# Antibody variants against acylphosphatase

The target is a eukaryotic acylphosphatase: MSLRAVEYEVHGIVQGVWFRAHTQDKARQLGVVGWVMNTSQGTVKGEVQGRDAAVEEMKDWLATKGSPHSVIERCEFRNERELEALEYSSFSTKRR

The starting antibody Fv, numbered sequentially along its heavy (HC) and light (LC) chains: VH: QVQLVQSGAEVKKPGASVKVSCKASGYTFTKAVIHWVRQAPGQGLEWVGWIVIQAGKAFYAQKFRGRVTMTRDTSISTAYMELSRLRSDDTAVYYCARTRRKIYEDMLDYWGRGTLVTVSS VL: QAVLTQPPSVSGAPGQRVTISCTGSSSNIGQDNDVHWYQQLPGTAPKLLIYGDDERASGVPDRFSGSKSGTSASLAITGLQAEDEADYYCQSADISLNDLVFGGGTQLTVL

Computed backbone of the complex, before any changes:
Amino acid sequence: MSLRAVEYEVHGIVQGVWFRAHTQDKARQLGVVGWVMNTSQGTVKGEVQGRDAAVEEMKDWLATKGSPHSVIERCEFRNERELEALEYSSFSTKRR
Amino acid sequence: QVQLVQSGAEVKKPGASVKVSCKASGYTFTKAVIHWVRQAPGQGLEWVGWIVIQAGKAFYAQKFRGRVTMTRDTSISTAYMELSRLRSDDTAVYYCARTRRKIYEDMLDYWGRGTLVTVSS
Amino acid sequence: QAVLTQPPSVSGAPGQRVTISCTGSSSNIGQDNDVHWYQQLPGTAPKLLIYGDDERASGVPDRFSGSKSGTSASLAITGLQAEDEADYYCQSADISLNDLVFGGGTQLTVL
């Protein structure tokens, strides 16, 4: 089965709305690993790794849903690649 | 110097509504979230809801959905909480508190002094 | 019933150490959500004491400390002083309820 990684950055009203906590929860529901953090530019960024179908579902959620209180204006995905093994053991929230 | 100045105490009858104001100063009002937290006499803190000031979007604890409305007026840096169909167990001090949105999304770093709302016949 | 469980009261003599526990669940503290602590002196509004599990707010003495493990958090107060007599609340976010949640509060008495 194919493992994939993708980096993301979410723009909009995405800080101060529990976006990171909901991203972590969604990631755990889907069985993907990686991380999420707030940036100094007012965006949310991170990386998602997992099985192809789970990563696609996570990308859709990041781009179209997010936390209940967020307003997503756009979501960028970069450096999508195949993996031989996951590079993280869980999905974490970075504070810095 | 951050301040949250709340409107004065209110006495209401059951079935009425109350609207509490919270005027902010000392920071950029639109860059924060305002929470409303109440405390019945001798009891603990209970979250009522919050409003994302920039968007004007409010979110309410399940217990209060259908009875509470949170709004703001950015031209005077003021947030409001209106609670309708008041009952005696709504008697409490109602606090506004703010969260700065950057690193800690739910940290209530500054609080108003509270507004006592008394509901009695 | 409060979502986060705290002992209703704790007490200690001046100079002693006390701890206040805060027990949550997998949908709040167990999600590695931040835990914040508030001090409420008699007749006053709550004041931020500890944030981000273990960071002291401005002006808070270093005898106050916080920690988090699993589904629980703890506030420790060493060198207990009469001025520490207050109510203490833990707080986190709960993603199942989509609410900000508080502990029931702990009344600290300094004997």
């Amino acid at each position: 089965m194919s493992l994939r990684a993708v980096e993301y950055e979410v723009h909009g009203i995405v800080q101060g709305v529990w976006f990171r906590a909901h991203t972590q929860d969604k990631a755990r529901q889907l069985g993907v690993v990686g991380w999420v953090m707030n940036t100094s530019q007012g965006t949310v960024k991170g990386e998602v790794q997992g099985r192809d179908a789970a990563v696609e579902e996570m990308k859709d959620w990041l781009a179209t849903k997010g936390s209940p209180h967020s307003v997503i204006e756009r979501c960028e995905f970069r450096n999508e690649r195949e993996l031989e093994a996951l590079e993280y053991s869980s999905f974490s929230t970075k504070r810095r | 110097q951050v301040q949250l100045v709340q409107s004065g105490a209110e006495v209401k009858k059951p079935g009425a509504s109350v609207k509490v104001s919270c005027k902010a100063s000392g920071y950029t009002f639109t860059k924060a979230v305002i929470h409303w937290v109440r405390q019945a006499p001798g009891q603990g803190l209970e979250w009522v809801g919050w409003i994302v000031i920039q968007a004007g979007k409010a979110f309410y604890a399940q217990k209060f959905r259908g009875r509470v409305t949170m709004t703001r007026d950015t031209s005077i840096s003021t947030a409001y909480m209106e609670l309708s169909r008041l009952r005696s167990d709504d008697t409490a001090v109602y606090y506004c508190a703010r969260t700065r949105r950057k690193i800690y999304e739910d940290m209530l770093d500054y609080w108003g002094r509270g507004t006592l709302v008394t509901v009695s016949s | 019933q409060a979502v986060l469980t705290q002992p209703p009261s704790v007490s200690g003599a001046p100079g002693q150490r006390v701890t206040i526990s805060c027990t949550g669940s997998s949908s709040n503290i167990g999600q590695d959500n931040d835990v914040h602590w508030y001090q409420q002196l008699p007749g006053t509004a709550p004041k931020l004491l500890i944030y981000g599990d273990d960071e002291r707010a401005s002006g808070v003495p270093d005898r106050f400390s916080g920690s988090k493990s699993g589904t629980s958090a703890s506030l420790a107060i060493t060198g207990l002083q009469a001025e520490d007599e207050a109510d203490y609340y833990c707080q986190s976010a709960d993603i199942s309820l989509n609410d900000l949640v508080f502990g029931g509060g702990t009344q600290l008495t300094v004997l």

All structures and binding outcomes here are computed predictions, not measurements.

## HC D106→V + LC G52→Y

HC D106 in CDR-H3 rests against target W18, while LC G52 in CDR-L2 has no stable contact. What do valine and tyrosine do here?

Prediction: Computed binding goes down, and the starting design remains the parent sequence. The complex cannot be modelled reliably, so the cause is unclear.

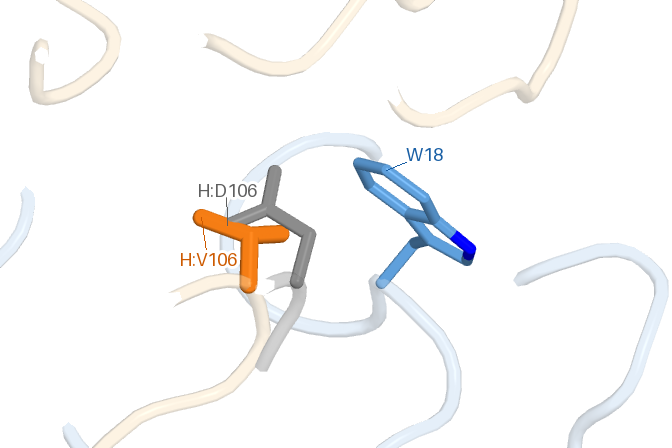
HC D106→V beside target W18, with the old side chain gray, the new one orange and the target blue. Dashes in these pictures mark polar contacts in a single prediction; the text counts only contacts that most of the models share.

## HC K102→G + LC A93→L

HC K102 in CDR-H3 grazes target Q15, N38 and S40, and LC A93 in CDR-L3 touches target W18. What if the first shrinks and the second grows?

Prediction: Computed binding goes up sharply, making this variant the parent sequence. The HC G102 backbone hydrogen-bonds to target R20 and N38, and LC L93 lies against W18. Losing lysine may let the loop settle closer, and leucine may cover the ring better, but their effects cannot be separated.

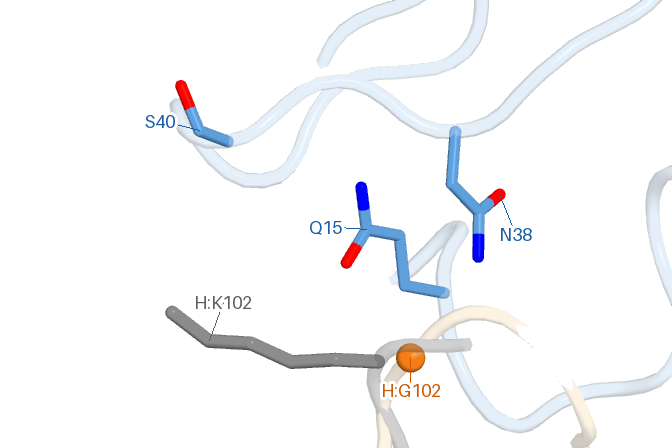
HC K102→G near target Q15, N38 and S40.

## LC D34→K + LC L93→F

LC D34 in CDR-L1 forms a salt bridge with target R95, and LC L93 meets target W18. How do a reversed charge and an aromatic ring fare?

Prediction: They send computed binding far down. LC K34 puts a positive charge beside R95, so repulsion is a likely cause. LC F93 reaches target W18 and A21, though its bulk may also carry a cost.

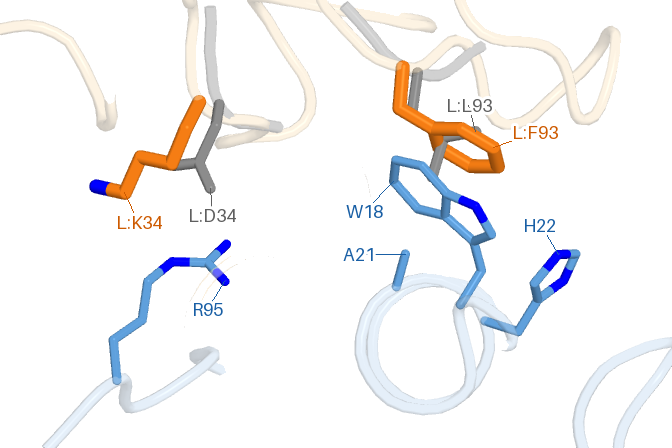
LC L93→F and LC D34→K with target W18, A21, H22 and R95.

## HC E105→Y + LC D34→N

HC E105 in CDR-H3 pairs with target R20 and hydrogen-bonds to target G16, W18 and N38. LC D34 pairs with target R95. Can neutral residues replace both acids?

Prediction: Computed binding goes down steeply. No dependable structure emerges, but the loss of both salt bridges is a plausible reason.

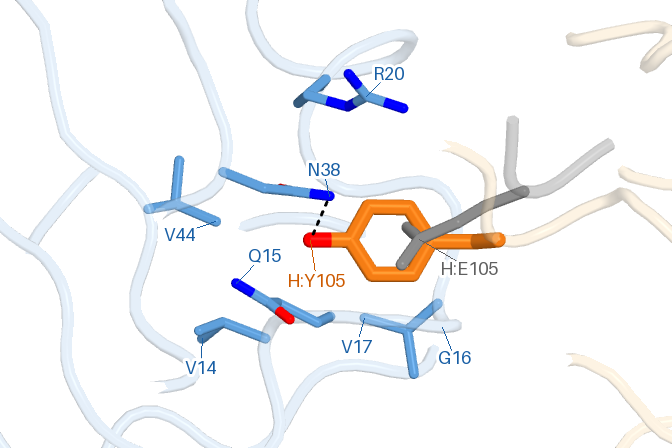
HC E105→Y among target Q15, G16, R20 and N38.

## HC G102→E + HC E105→N

Target R20 and N38 bond with both the HC G102 backbone and HC E105. What happens when the acid moves to HC 102, leaving an amide at HC 105?

Prediction: Computed binding goes down by a wide margin. The binding geometry is uncertain, though the result suggests that a nearby acid cannot simply stand in for HC E105.

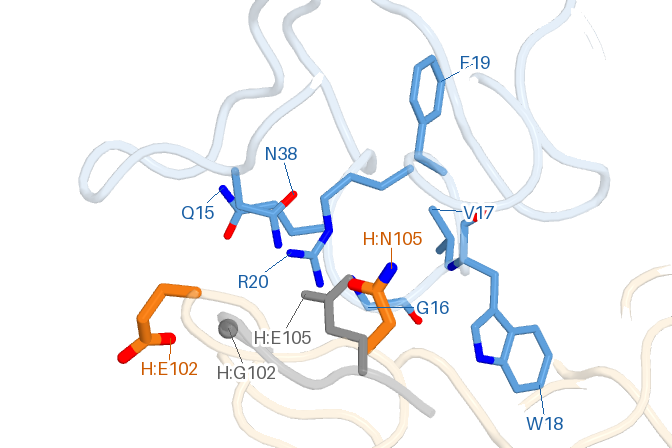
HC E105→N and HC G102→E near target G16, W18, R20 and N38.

## HC R101→G + LC Q31→N

HC R101 in CDR-H3 leans on target Q15. LC Q31 in CDR-L1 hydrogen-bonds to Q24, D25 and R28 on a target helix. What does shortening both do?

Prediction: Computed binding holds about level, and the parent sequence stays. HC G101 has no lasting contact, while LC N31 still touches D25 and bonds to R28. The arginine appears dispensable, and the shorter amide seems adequate.

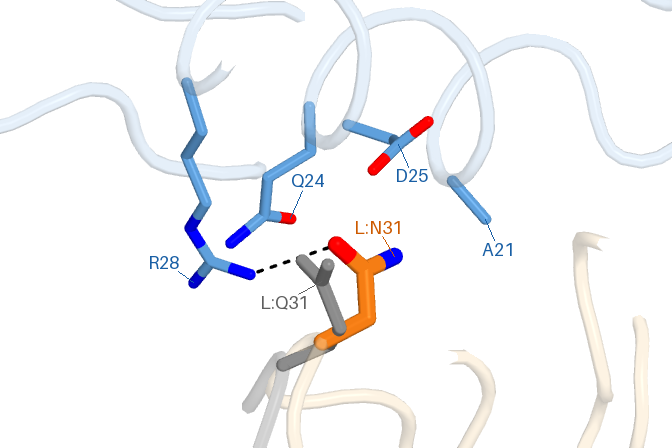
LC Q31→N beside target A21, Q24, D25 and R28.

## HC I103→E + HC E105→L

HC I103 in CDR-H3 touches target R95 and bonds through its backbone to target R20, the salt-bridge partner of HC E105. What if the acidic and hydrophobic positions trade places?

Prediction: The trade takes computed binding far down. There is no trustworthy model of the contacts, but leucine cannot reproduce glutamate's polar bonds. The shared loss of HC E105 likely links this fall to earlier ones, although that residue is never changed alone.

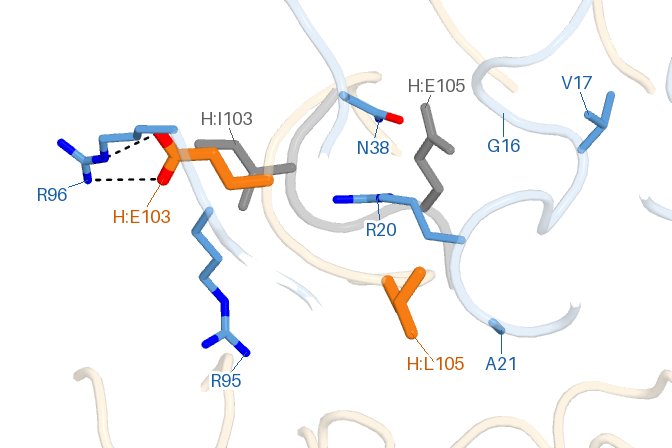
HC E105→L and HC I103→E with target G16, R20, N38 and R95.

## HC G102→T

HC G102 uses its backbone to bond with target R20 and N38. Does adding a threonine side chain matter?

Prediction: Computed binding is essentially unchanged, and the parent sequence keeps glycine. Threonine makes the same backbone bonds, which suggests that they do not depend on glycine's special flexibility.

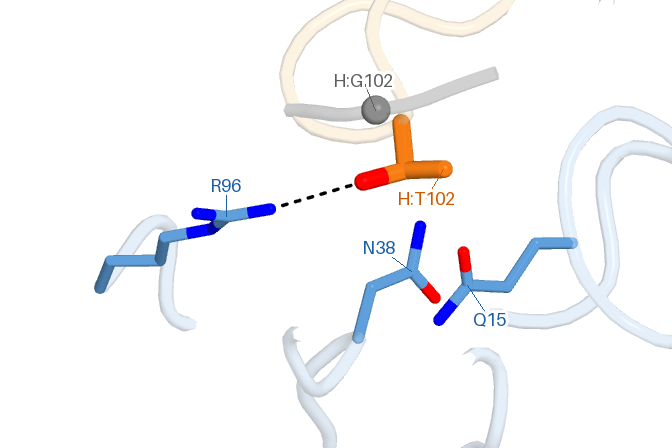
HC G102→T near target Q15, N38 and R96.

## LC Q31→N + LC N98→Y

LC Q31 bonds to target Q24, D25 and R28. LC N98 in CDR-L3 touches target W18 and hydrogen-bonds to target H22. How does the shorter amide fare alongside a tyrosine?

Prediction: With this pair, computed binding goes down. LC Y98 lies against target H22 and P68 without the hydrogen bond, and LC N31 only skims the helix. Since LC Q31→N is tolerated in another pairing, tyrosine is the likelier cause.

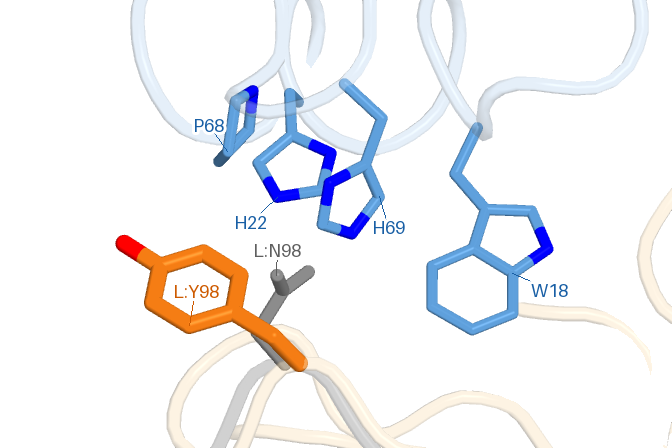
LC N98→Y with target W18, H22, P68 and H69.

## HC W50→H + LC D99→G

HC W50 in CDR-H2 spans target G16, V17, W18 and H69, while LC D99 in CDR-L3 just brushes W18. What comes of a smaller ring and a glycine?

Prediction: Computed binding goes up, and both changes enter the parent sequence. HC H50 stays against W18 and adds a hydrogen bond to H69, while LC G99 remains marginal. The new bond may explain the gain, though glycine could also help by altering its loop.

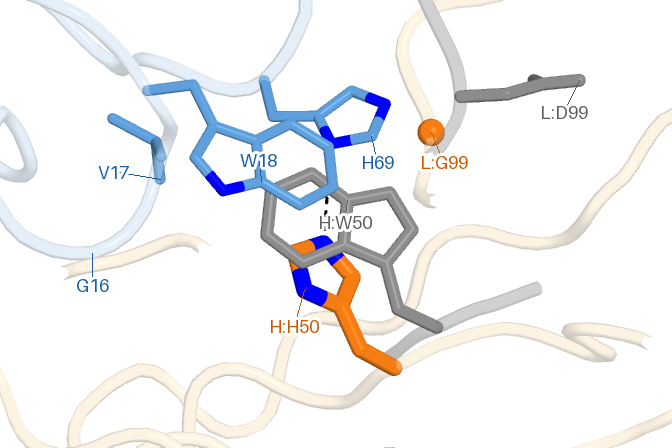
HC W50→H and LC D99→G near target G16, V17, W18 and H69.

## HC V33→N

HC V33 in CDR-H1 now sits against target G16. What does a polar amide do in its place?

Prediction: This change moves computed binding up and joins the parent sequence. HC N33 hydrogen-bonds to the G16 backbone, probably a better match for a residue with no side chain to bury. Nearby, HC H35, HC V52 and HC Q54 gain contact with target W18, V17 and I13, respectively.

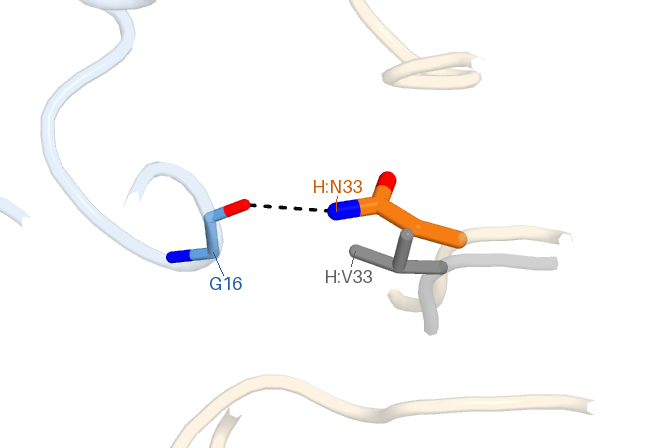
HC V33→N beside target G16.

## LC I95→N

LC I95 in CDR-L3 lies across target A21, H22 and D25. How does asparagine compare on this helix?

Prediction: Computed binding goes down. LC N95 touches H22 and gains a hydrogen bond to D25, but it leaves A21, and LC Q31 loses its bond to the A21 backbone. The new bond apparently fails to make up for isoleucine's nonpolar fit.

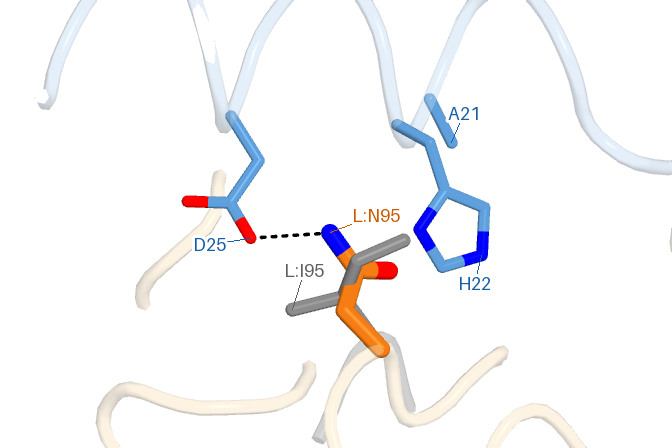
LC I95→N with target A21, H22 and D25.

## HC Q54→E + HC R100→T

HC Q54 in CDR-H2 touches target I13, and HC R100 in CDR-H3 has no consistent partner. What follows from adding an acid and removing a base?

Prediction: Computed binding stays about the same, so neither change is kept. HC E54 still meets I13, and HC T100 remains unengaged. Charge seems to matter little at these positions.

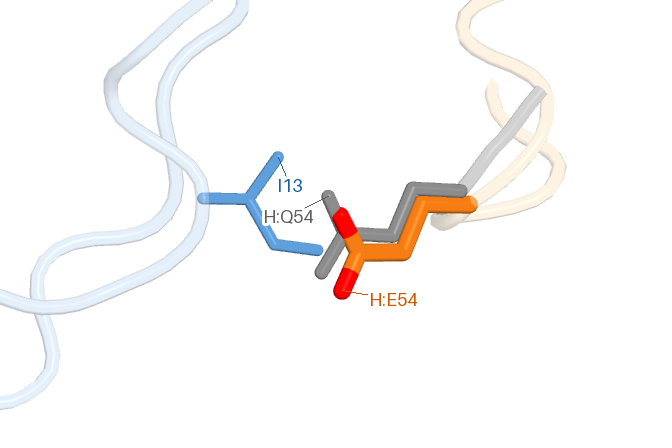
HC Q54→E beside target I13.

## HC H50→W + LC I95→D

HC H50 touches target W18 and bonds to target H69, while LC I95 covers target A21, H22 and D25. What if tryptophan returns and an aspartate faces the helix?

Prediction: Computed binding goes down heavily. HC W50 contacts target V17, W18 and H69 but lacks the hydrogen bond, and LC D95 sits close to the likewise negative D25. Repulsion and the lost bond probably both contribute.

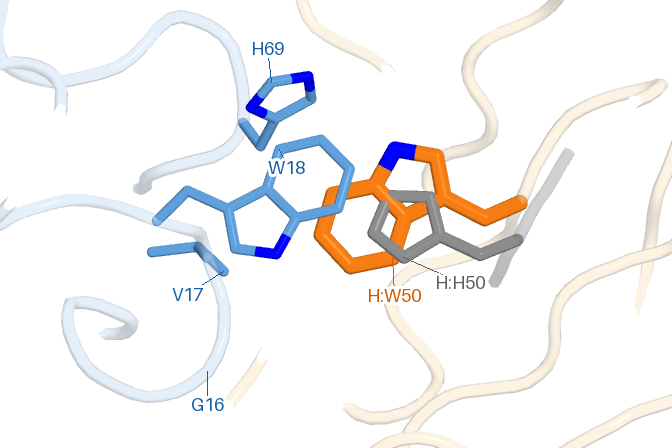
HC H50→W near target G16, V17, W18 and H69.

## HC Q54→M + LC Q31→V

HC Q54 meets target I13. LC Q31 bonds to the target A21 backbone and, through its own backbone, to target Q24 and R28. Can nonpolar residues replace both glutamines?

Prediction: Computed binding goes down, leaving the parent sequence in place. HC M54 hardly reaches I13, LC V31 keeps only the R28 bond, and HC Y104 loses a hydrogen bond to target R95. The missing polar bonds may be responsible, but neither change is tested alone.

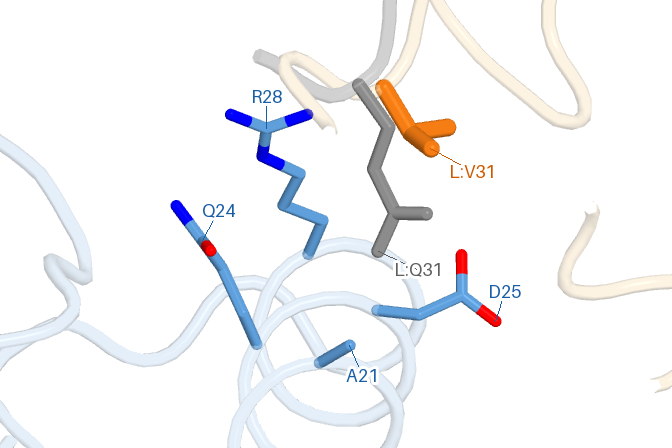
LC Q31→V with target A21, Q24, D25 and R28.

## Which variant ranks highest, and what do the predictions favor?

The top variant carries HC V33→N + HC W50→H + HC K102→G + LC A93→L + LC D99→G. Its computed binding is far above that of the start, and its interface is modelled with confidence.

Its sequence is: VH: QVQLVQSGAEVKKPGASVKVSCKASGYTFTKANIHWVRQAPGQGLEWVGHIVIQAGKAFYAQKFRGRVTMTRDTSISTAYMELSRLRSDDTAVYYCARTRRGIYEDMLDYWGRGTLVTVSS VL: QAVLTQPPSVSGAPGQRVTISCTGSSSNIGQDNDVHWYQQLPGTAPKLLIYGDDERASGVPDRFSGSKSGTSASLAITGLQAEDEADYYCQSLDISLNGLVFGGGTQLTVL

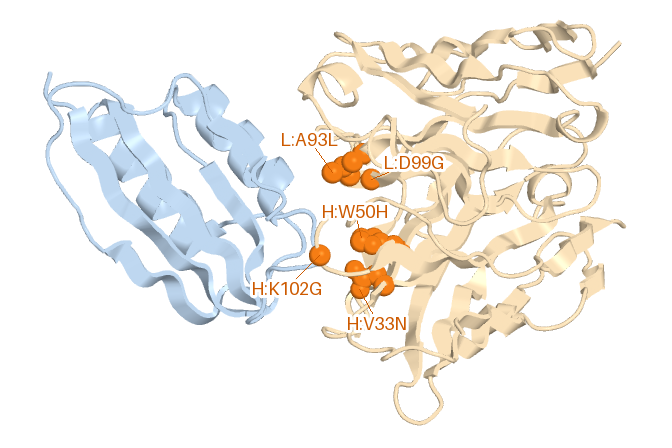
The whole final complex, with the target pale blue, the binder pale orange and side chains that differ from the start as orange spheres.

The predictions favor acids facing the target's arginines: glutamate at HC 105 for R20 and aspartate at LC 34 for R95. Glycine or threonine suits HC 102, whose backbone bonds to target R20 and N38.

Aliphatic side chains supply much of the modelled packing, with LC L93 and LC L100 on target W18 and LC I95 on the neighboring helix. Around them, the predictions favor hydrogen-bonding residues: HC N33 for the target G16 backbone, HC H50 for target H69, LC N98 for target H22 and H69, and an amide at LC 31 for the helix. HC 100 and HC 101 appear tolerant of change.

Computed binding is lower in variants that replace HC E105, put like charges beside target R95 or D25, make LC 95 polar, or place tyrosine at LC 98, so these are the changes to avoid. Most of this evidence comes from paired changes, and the preferences at HC 33 and LC 95 are the most directly supported.